User: The target is a VRR-NUC domain-containing protein.

Target sequence: MKEIVSEKYLERTLSEKLNKCGYAWSIKLLSTFVRGLPDRIILCNGGYVCFVEVKTTGKKPTAIQKFIHERLNKLGFTVFIVDTKESMNEVLEHVKNKSL

Starting binder: QERRKSPEEARRVAAEIFREYLREVERAGSRKGIDAERFIRRFARELGPNIGEEAARAIFRRFVRALEALQ

Predicted starting complex, target first:
């Protein structure tokens, strides 16, 4: 049985872990101003930046989100989709590696 | 010169600057024509002690360029 985790849980948990780590920050962008912008930008010590889109397990990015993610990728940004505890942990490890 | 902020303070200040920039984009109705250099300088000044002035400037400039390209 696939474990379903809510967007709210993942967003809260990811934010809490990053805000305590001491080498990175998770900032909510309030993307209602720019449609399709990822939920969060992560700023790492040393200047690395990536984006995170948080989704409830099984939900996919909307068409406008996919378009924006592809545009950001072409500009050299990594955009993660976090929709499980596993994908959240992958982001946390990635951020740690880029910050340390 | 700004002093190094705690992680929590740094996040809060960074978020304020990103949000203010996004509000200006909404107010102007365009991602172009915003005085982005003002925001880049502020971000570099405020966050430079924590992540390096050059890194802070680059981060915000890349963000601005990304938003301009998404128009």
């Amino acid at each position: 049985m696939k474990e379903i985790v809510s967007e709210k849980y993942l967003e809260r948990t990811l934010s809490e872990k990053l805000n305590k780590c001491g080498y990175a920050w998770s900032i909510k962008l309030l993307s209602t101003f720019v449609r399709g912008l990822p939920d969060r930008i992560i700023l790492c010590n040393g200047g690395y930046v990536c984006f995170v889109e948080v989704k409830t397990t099984g939900k996919k990015p909307t068409a406008i989100q996919k378009f924006i993610h592809e545009r950001l990728n072409k500009l050299g940004f990594t955009v993660f989709i976090v929709d499980t505890k596993e994908s959240m942990n992958e982001v946390l490890e990635h951020v740690k590696n880029k910050s340390l | 010169q700004e002093r190094r902020k705690s992680p929590e303070e740094a996040r809060r200040v960074a978020a304020e600057i990103f949000r203010e920039y996004l509000r200006e984009v909404e107010r102007a109705g365009s991602r172009k024509g915003i005085d982005a250099e003002r925001f880049i300088r502020r971000f570099a000044r405020e966050l430079g002690p924590n992540i390096g002035e050059e890194a802070a400037r680059a981060i915000f400039r890349r963000f601005v360029r990304a938003l301009e390209a998404l128009q």

Advisor: All structures and binding outcomes here are predictions, with no affinity measurements behind them.

User: What does p.Glu26Phe do in the binder's first helix?

Advisor: Predicted affinity is much lower. Glu26 lies against target Phe33, and although two aromatic rings might seem a natural pair, the mutant cannot be placed reliably on the target, so no contacts explain the drop.

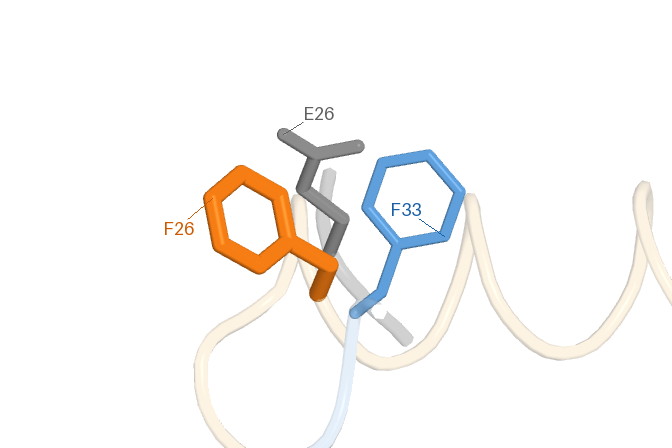
The p.Glu26Phe edit beside target Phe33, with the old side chain gray, the new one orange and the target blue. Only one of the repeated predictions is pictured each time, with dashes for its possible hydrogen bonds; some don't hold up in repeat predictions, and the text doesn't count them.

User: What about p.Arg62Gln with p.Leu67Met, in the third helix?

Advisor: Predicted affinity is about the same, so neither edit is kept. Gln62 retains arginine's contact with target Phe77, adds Val49 and hydrogen-bonds to the Gly47 backbone. Met67 rests on target Leu37, which leucine only grazes. Lost contacts may offset these gains: binder Phe18 leaves target Ile27, and binder Phe63 leaves target Phe51.

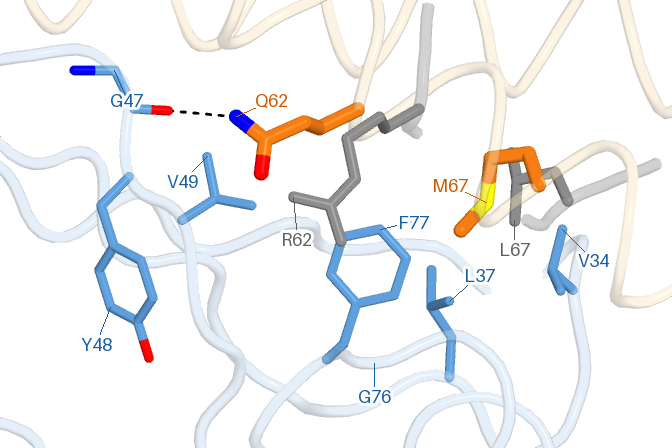
The p.Arg62Gln and p.Leu67Met edits with target Leu37, Gly47, Val49 and Phe77.

User: And p.Ala15Met, in the first helix?

Advisor: This mutant has lower predicted affinity. Methionine settles against target Ile27, which alanine hardly reaches, and binder Leu70 gains target Val34. These added contacts do not explain the decline.

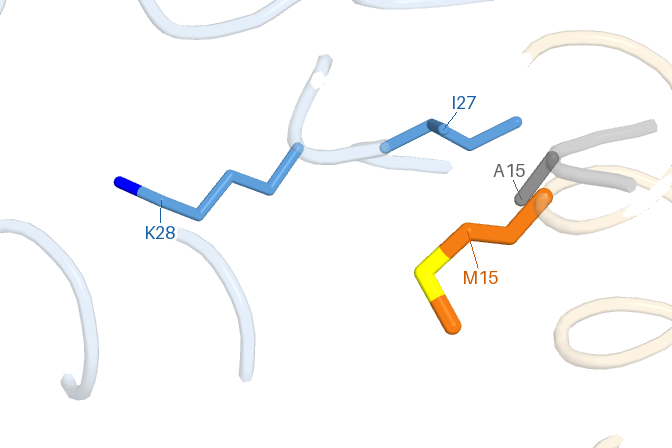
The p.Ala15Met edit near target Ile27 and Lys28.

User: How does p.Phe63Ile fare in the third helix?

Advisor: It lowers predicted affinity. Phe63 spans target Leu29, Ile41 and Phe51, whereas isoleucine reaches only Ile41. Binder Phe18 also loses target Leu29 and Ile41. The broad ring probably fills this hydrophobic patch better than a smaller, branched side chain.

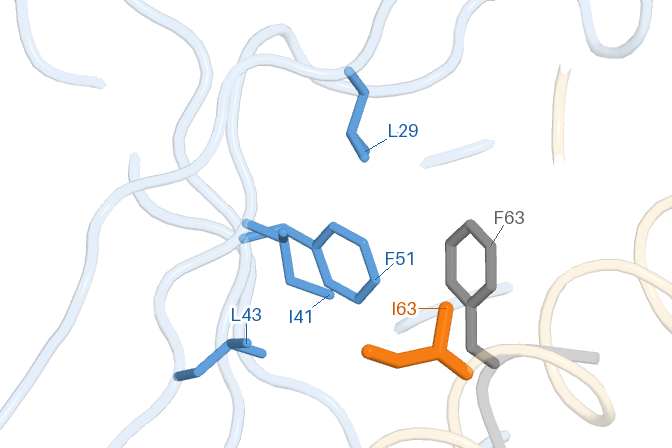
The p.Phe63Ile edit among target Leu29, Ile41, Leu43 and Phe51.

User: What happens with p.Arg62Val and p.Ala66Ile, a helical turn apart?

Advisor: Together they give lower predicted affinity. Val62 still touches target Phe77, but binder residue 66 moves from Phe77 to target Leu72 and Leu75. Binder Phe18 and Leu22 both lose target Leu29, suggesting that the first helix sits less well. Neither edit can be singled out.

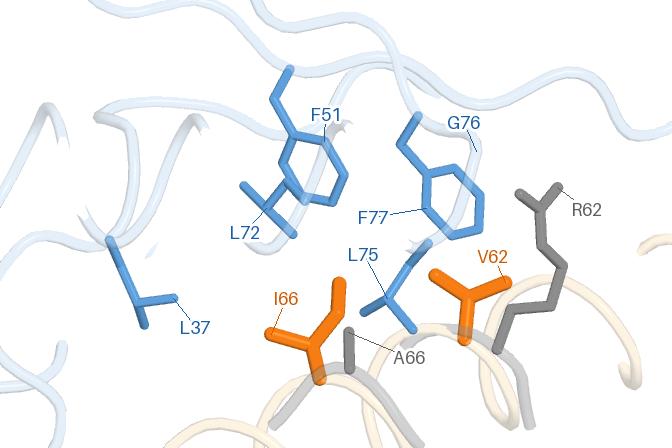
The p.Arg62Val and p.Ala66Ile edits with target Leu72, Leu75 and Phe77.

User: And p.Glu26Ile with p.Ala69Glu?

Advisor: Predicted affinity is far lower, and no dependable bound arrangement emerges. In the starting design, Glu26 touches target Phe33, while Ala69, near the third helix's end, meets target Leu75 and hydrogen-bonds through its backbone to target Arg71. Either edit could be responsible, though both mutants lacking Glu26 fare badly.

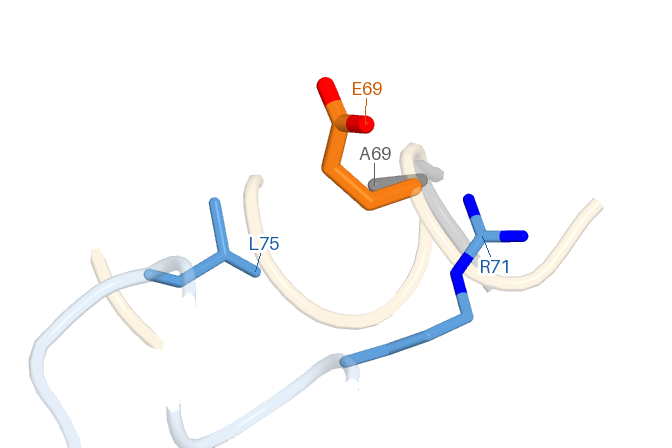
The p.Ala69Glu edit beside target Arg71 and Leu75.

User: What does p.Ala58Arg do in the third helix?

Advisor: Predicted affinity is much higher, making this the best design so far and the base for subsequent edits. Alanine has no consistent target contact, and arginine only brushes target Gly46 and Gly47. Its long, charged side chain might favor backbone carbonyls there, but such light contact hardly explains so large a gain.

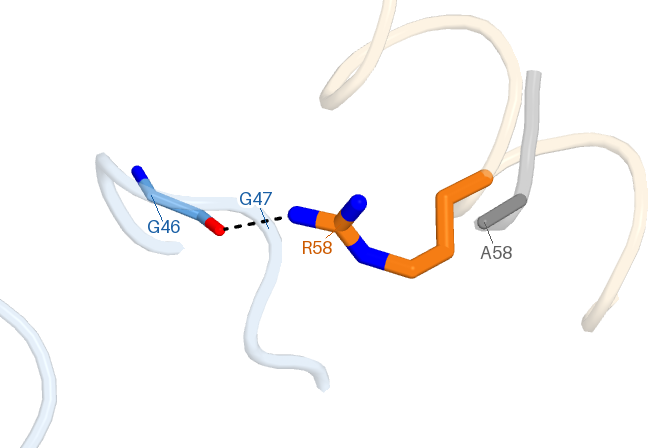
The p.Ala58Arg edit near target Gly46 and Gly47.

User: How about p.Arg19Tyr with p.Leu70Trp?

Advisor: The pair has much lower predicted affinity. Binder Arg19, in the first helix, hydrogen-bonds to the target's Lys28 backbone and touches its Leu30. Leu70, in the third, lies against target Ile68 and Arg71. Bulky rings may fit poorly at either site, but the mutant's placement is too uncertain to tell.

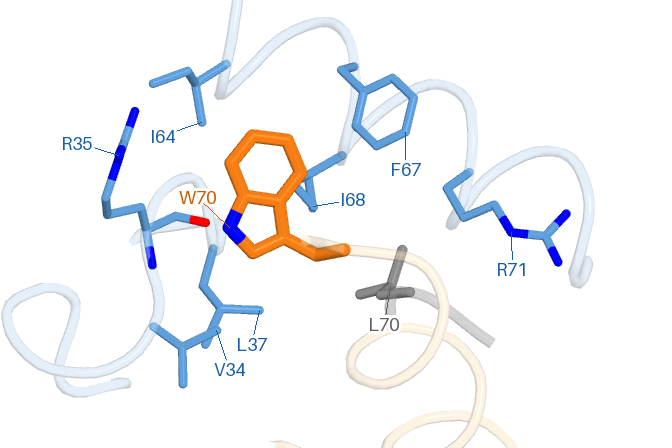
The p.Leu70Trp edit with target Val34, Leu37, Ile68 and Arg71.

User: And p.Ile59Phe, in the third helix?

Advisor: Predicted affinity comes out far lower. Isoleucine touches target Gly47, and phenylalanine adds Leu43 and Val49. However, binder Phe18 loses target Leu29 and Ile41, and binder Arg19 loses its hydrogen bond. The ring may gain local contact at the first helix's expense.

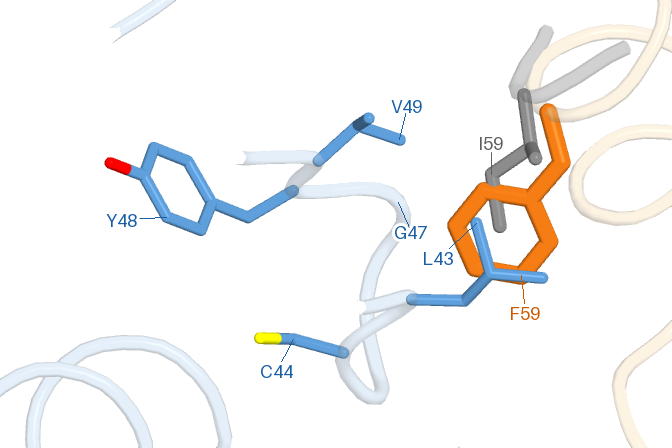
The p.Ile59Phe edit beside target Leu43, Gly47 and Val49.

User: What about p.Arg62Gln without the edit at 67?

Advisor: Predicted affinity is much higher, and Gln62 joins Arg58 in the best design so far. Glutamine again keeps target Phe77, adds Val49 and hydrogen-bonds to the Gly47 backbone, which its shorter amide side chain seems well placed to reach. Binder Ala55 and Arg58 also settle onto target Gly46 and Gly47, respectively. The earlier neutral result could reflect either Met67 or the absence of Arg58.

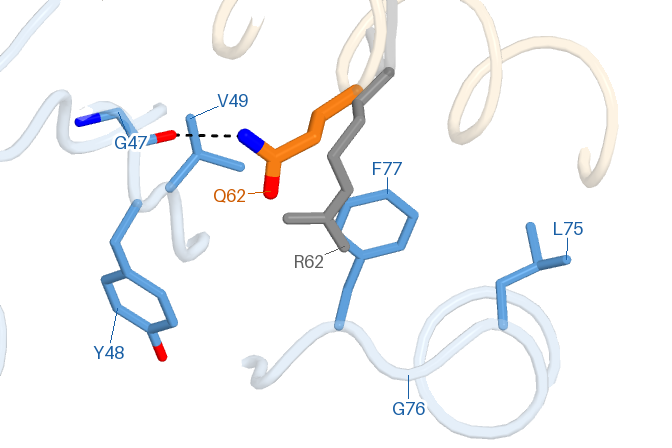
The p.Arg62Gln edit with target Gly47, Val49 and Phe77.

User: How does p.Arg11Gln fare in the first helix?

Advisor: It gives lower predicted affinity. Glutamine keeps arginine's contacts with target Asn19, Trp25 and Ile27, and adds a hydrogen bond to the Ser26 backbone. Losses elsewhere may outweigh this: binder Phe18 leaves target Leu29, and binder Arg58 leaves target Gly47.

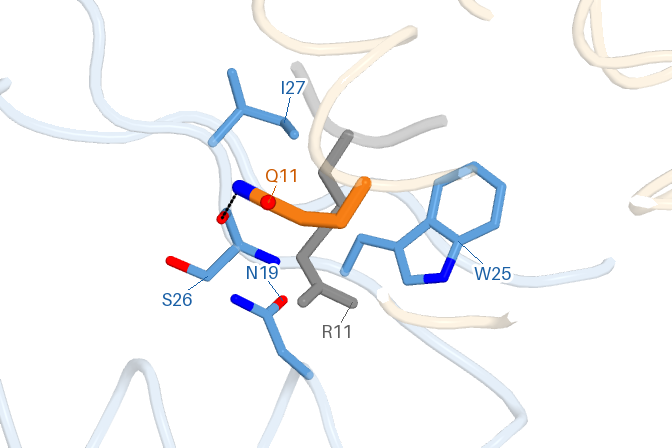
The p.Arg11Gln edit among target Asn19, Trp25, Ser26 and Ile27.

User: And p.Leu47Phe, in the second helix?

Advisor: Predicted affinity is much lower. Both side chains touch target Trp25, but with phenylalanine present, binder Arg11 and Asn50 lose that tryptophan. The larger ring plausibly crowds out neighbors sharing the same surface.

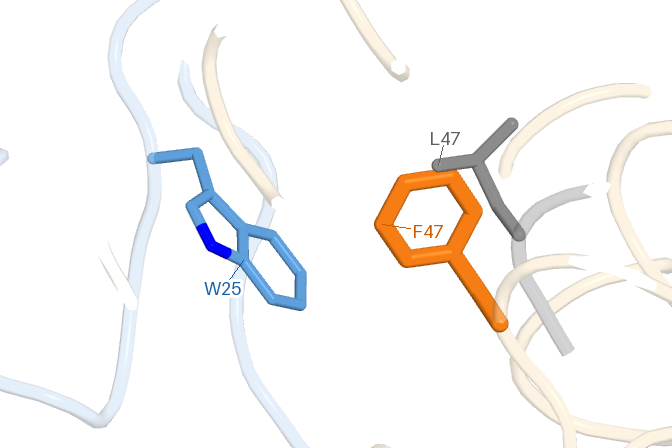
The p.Leu47Phe edit against target Trp25.

User: What does p.Ile59Leu do?

Advisor: This mutant's predicted affinity is also far lower. In the best design so far, Ile59 touches target Leu43, Gly47 and Val49. Leucine misses Val49, and binder Phe18 again loses target Leu29. Taken with the phenylalanine result, this suggests that isoleucine's particular shape matters beyond its hydrophobicity.

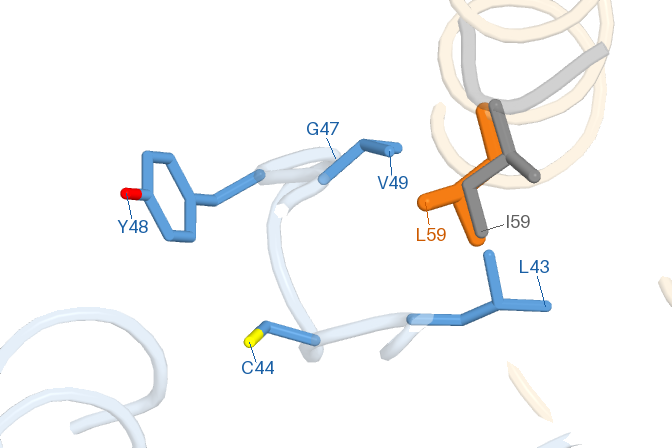
The p.Ile59Leu edit beside target Leu43, Gly47 and Val49.

User: What about p.Arg19Asn with p.Arg31Thr?

Advisor: Predicted affinity is higher, and both edits enter the best design so far. Binder Arg19 by now only skims target Leu30, whereas asparagine rests on it and hydrogen-bonds to the backbones of target Lys28 and Leu30. An amide can both donate and accept hydrogen bonds, which suits exposed backbone. Binder Glu26 also gains a hydrogen bond to target Thr32. Residue 31, in a binder loop, has no lasting contact before or after, so asparagine is the likelier contributor, though no mutant separates the two.

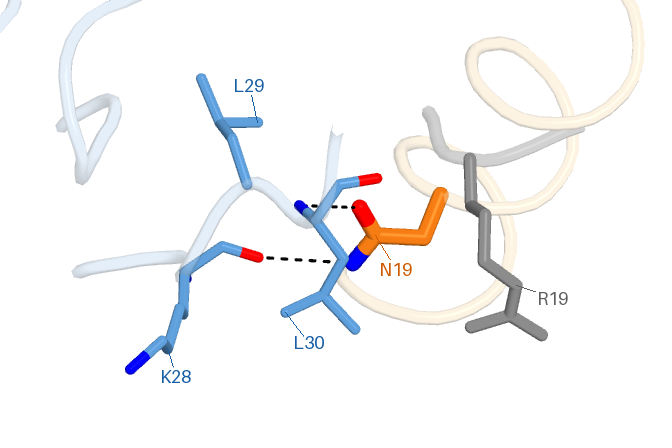
The p.Arg19Asn edit along target Lys28, Leu29 and Leu30.

User: And p.Arg11Gln with p.Ile51Leu?

Advisor: Predicted affinity is essentially unchanged, and neither is kept. Gln11 trades arginine's hydrogen bond to the backbone of target Asn19 for one to Ser26, and adds target Ile27. In the second helix, Leu51 touches target Trp25 as isoleucine does. Binder Pro7 gains a backbone hydrogen bond to Trp25 while binder Leu47 loses contact with it, so gains and losses may cancel.

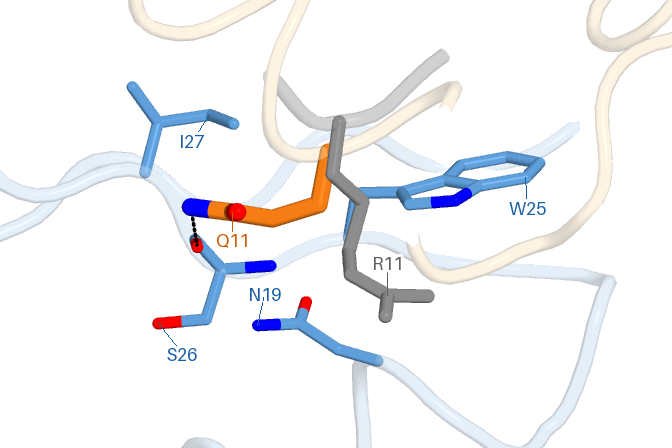
The p.Arg11Gln edit with target Asn19, Trp25, Ser26 and Ile27.

User: How does p.Gly29Arg fare, in the loop after the first helix?

Advisor: It leaves predicted affinity about level and is not carried forward. Arginine leans on target Phe33, which glycine scarcely reaches, and binder Leu67 gains target Leu37, with no evident benefit.

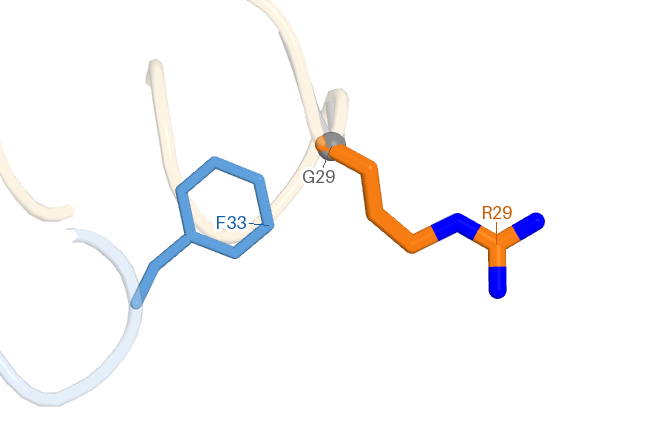
The p.Gly29Arg edit near target Phe33.

User: Which design is best overall?

Advisor: The one carrying p.Arg19Asn, p.Arg31Thr, p.Ala58Arg and p.Arg62Gln. Its predicted affinity is much higher than the starting design's, and its interface is modelled with confidence.

Its sequence: QERRKSPEEARRVAAEIFNEYLREVERAGSTKGIDAERFIRRFARELGPNIGEEAARRIFRQFVRALEALQ

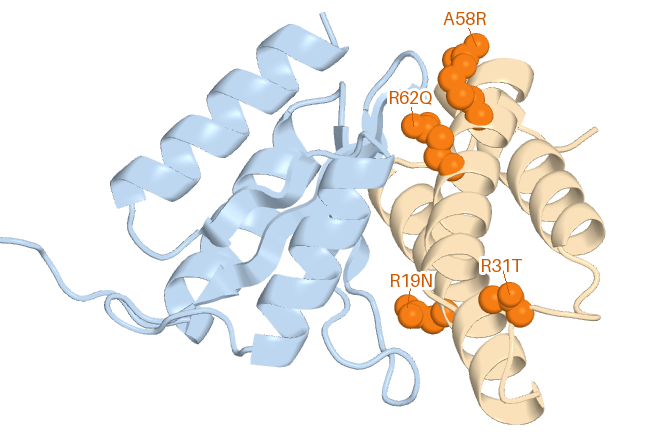
The whole complex, with the target pale blue, the binder pale orange and side chains that differ from the start as orange spheres.

User: What does this target want from a binder?

Advisor: The predictions favor a closely fitted hydrophobic center: binder Phe18 and Phe63 over target Leu29, Ile41 and their neighbors, and isoleucine at 59 against target Leu43 and Val49. Binder Ala10, Arg11, Leu47, Asn50 and Ile51 share target Trp25, while binder Ala69 and Leu70 meet the target helix around Arg71.

Around that center, they favor polar side chains that reach target backbone: glutamine at 62 for Gly47, arginine at 58 for Gly46, and probably asparagine at 19 for Lys28 and Leu30. Binder Glu26 appears worth keeping.

They disfavor methionine at binder position 15, phenylalanine at 26, 47 or 59, leucine at 59 and isoleucine at 63. Extra local contact often brings no predicted gain, particularly when binder Phe18 loses its hold on target Leu29.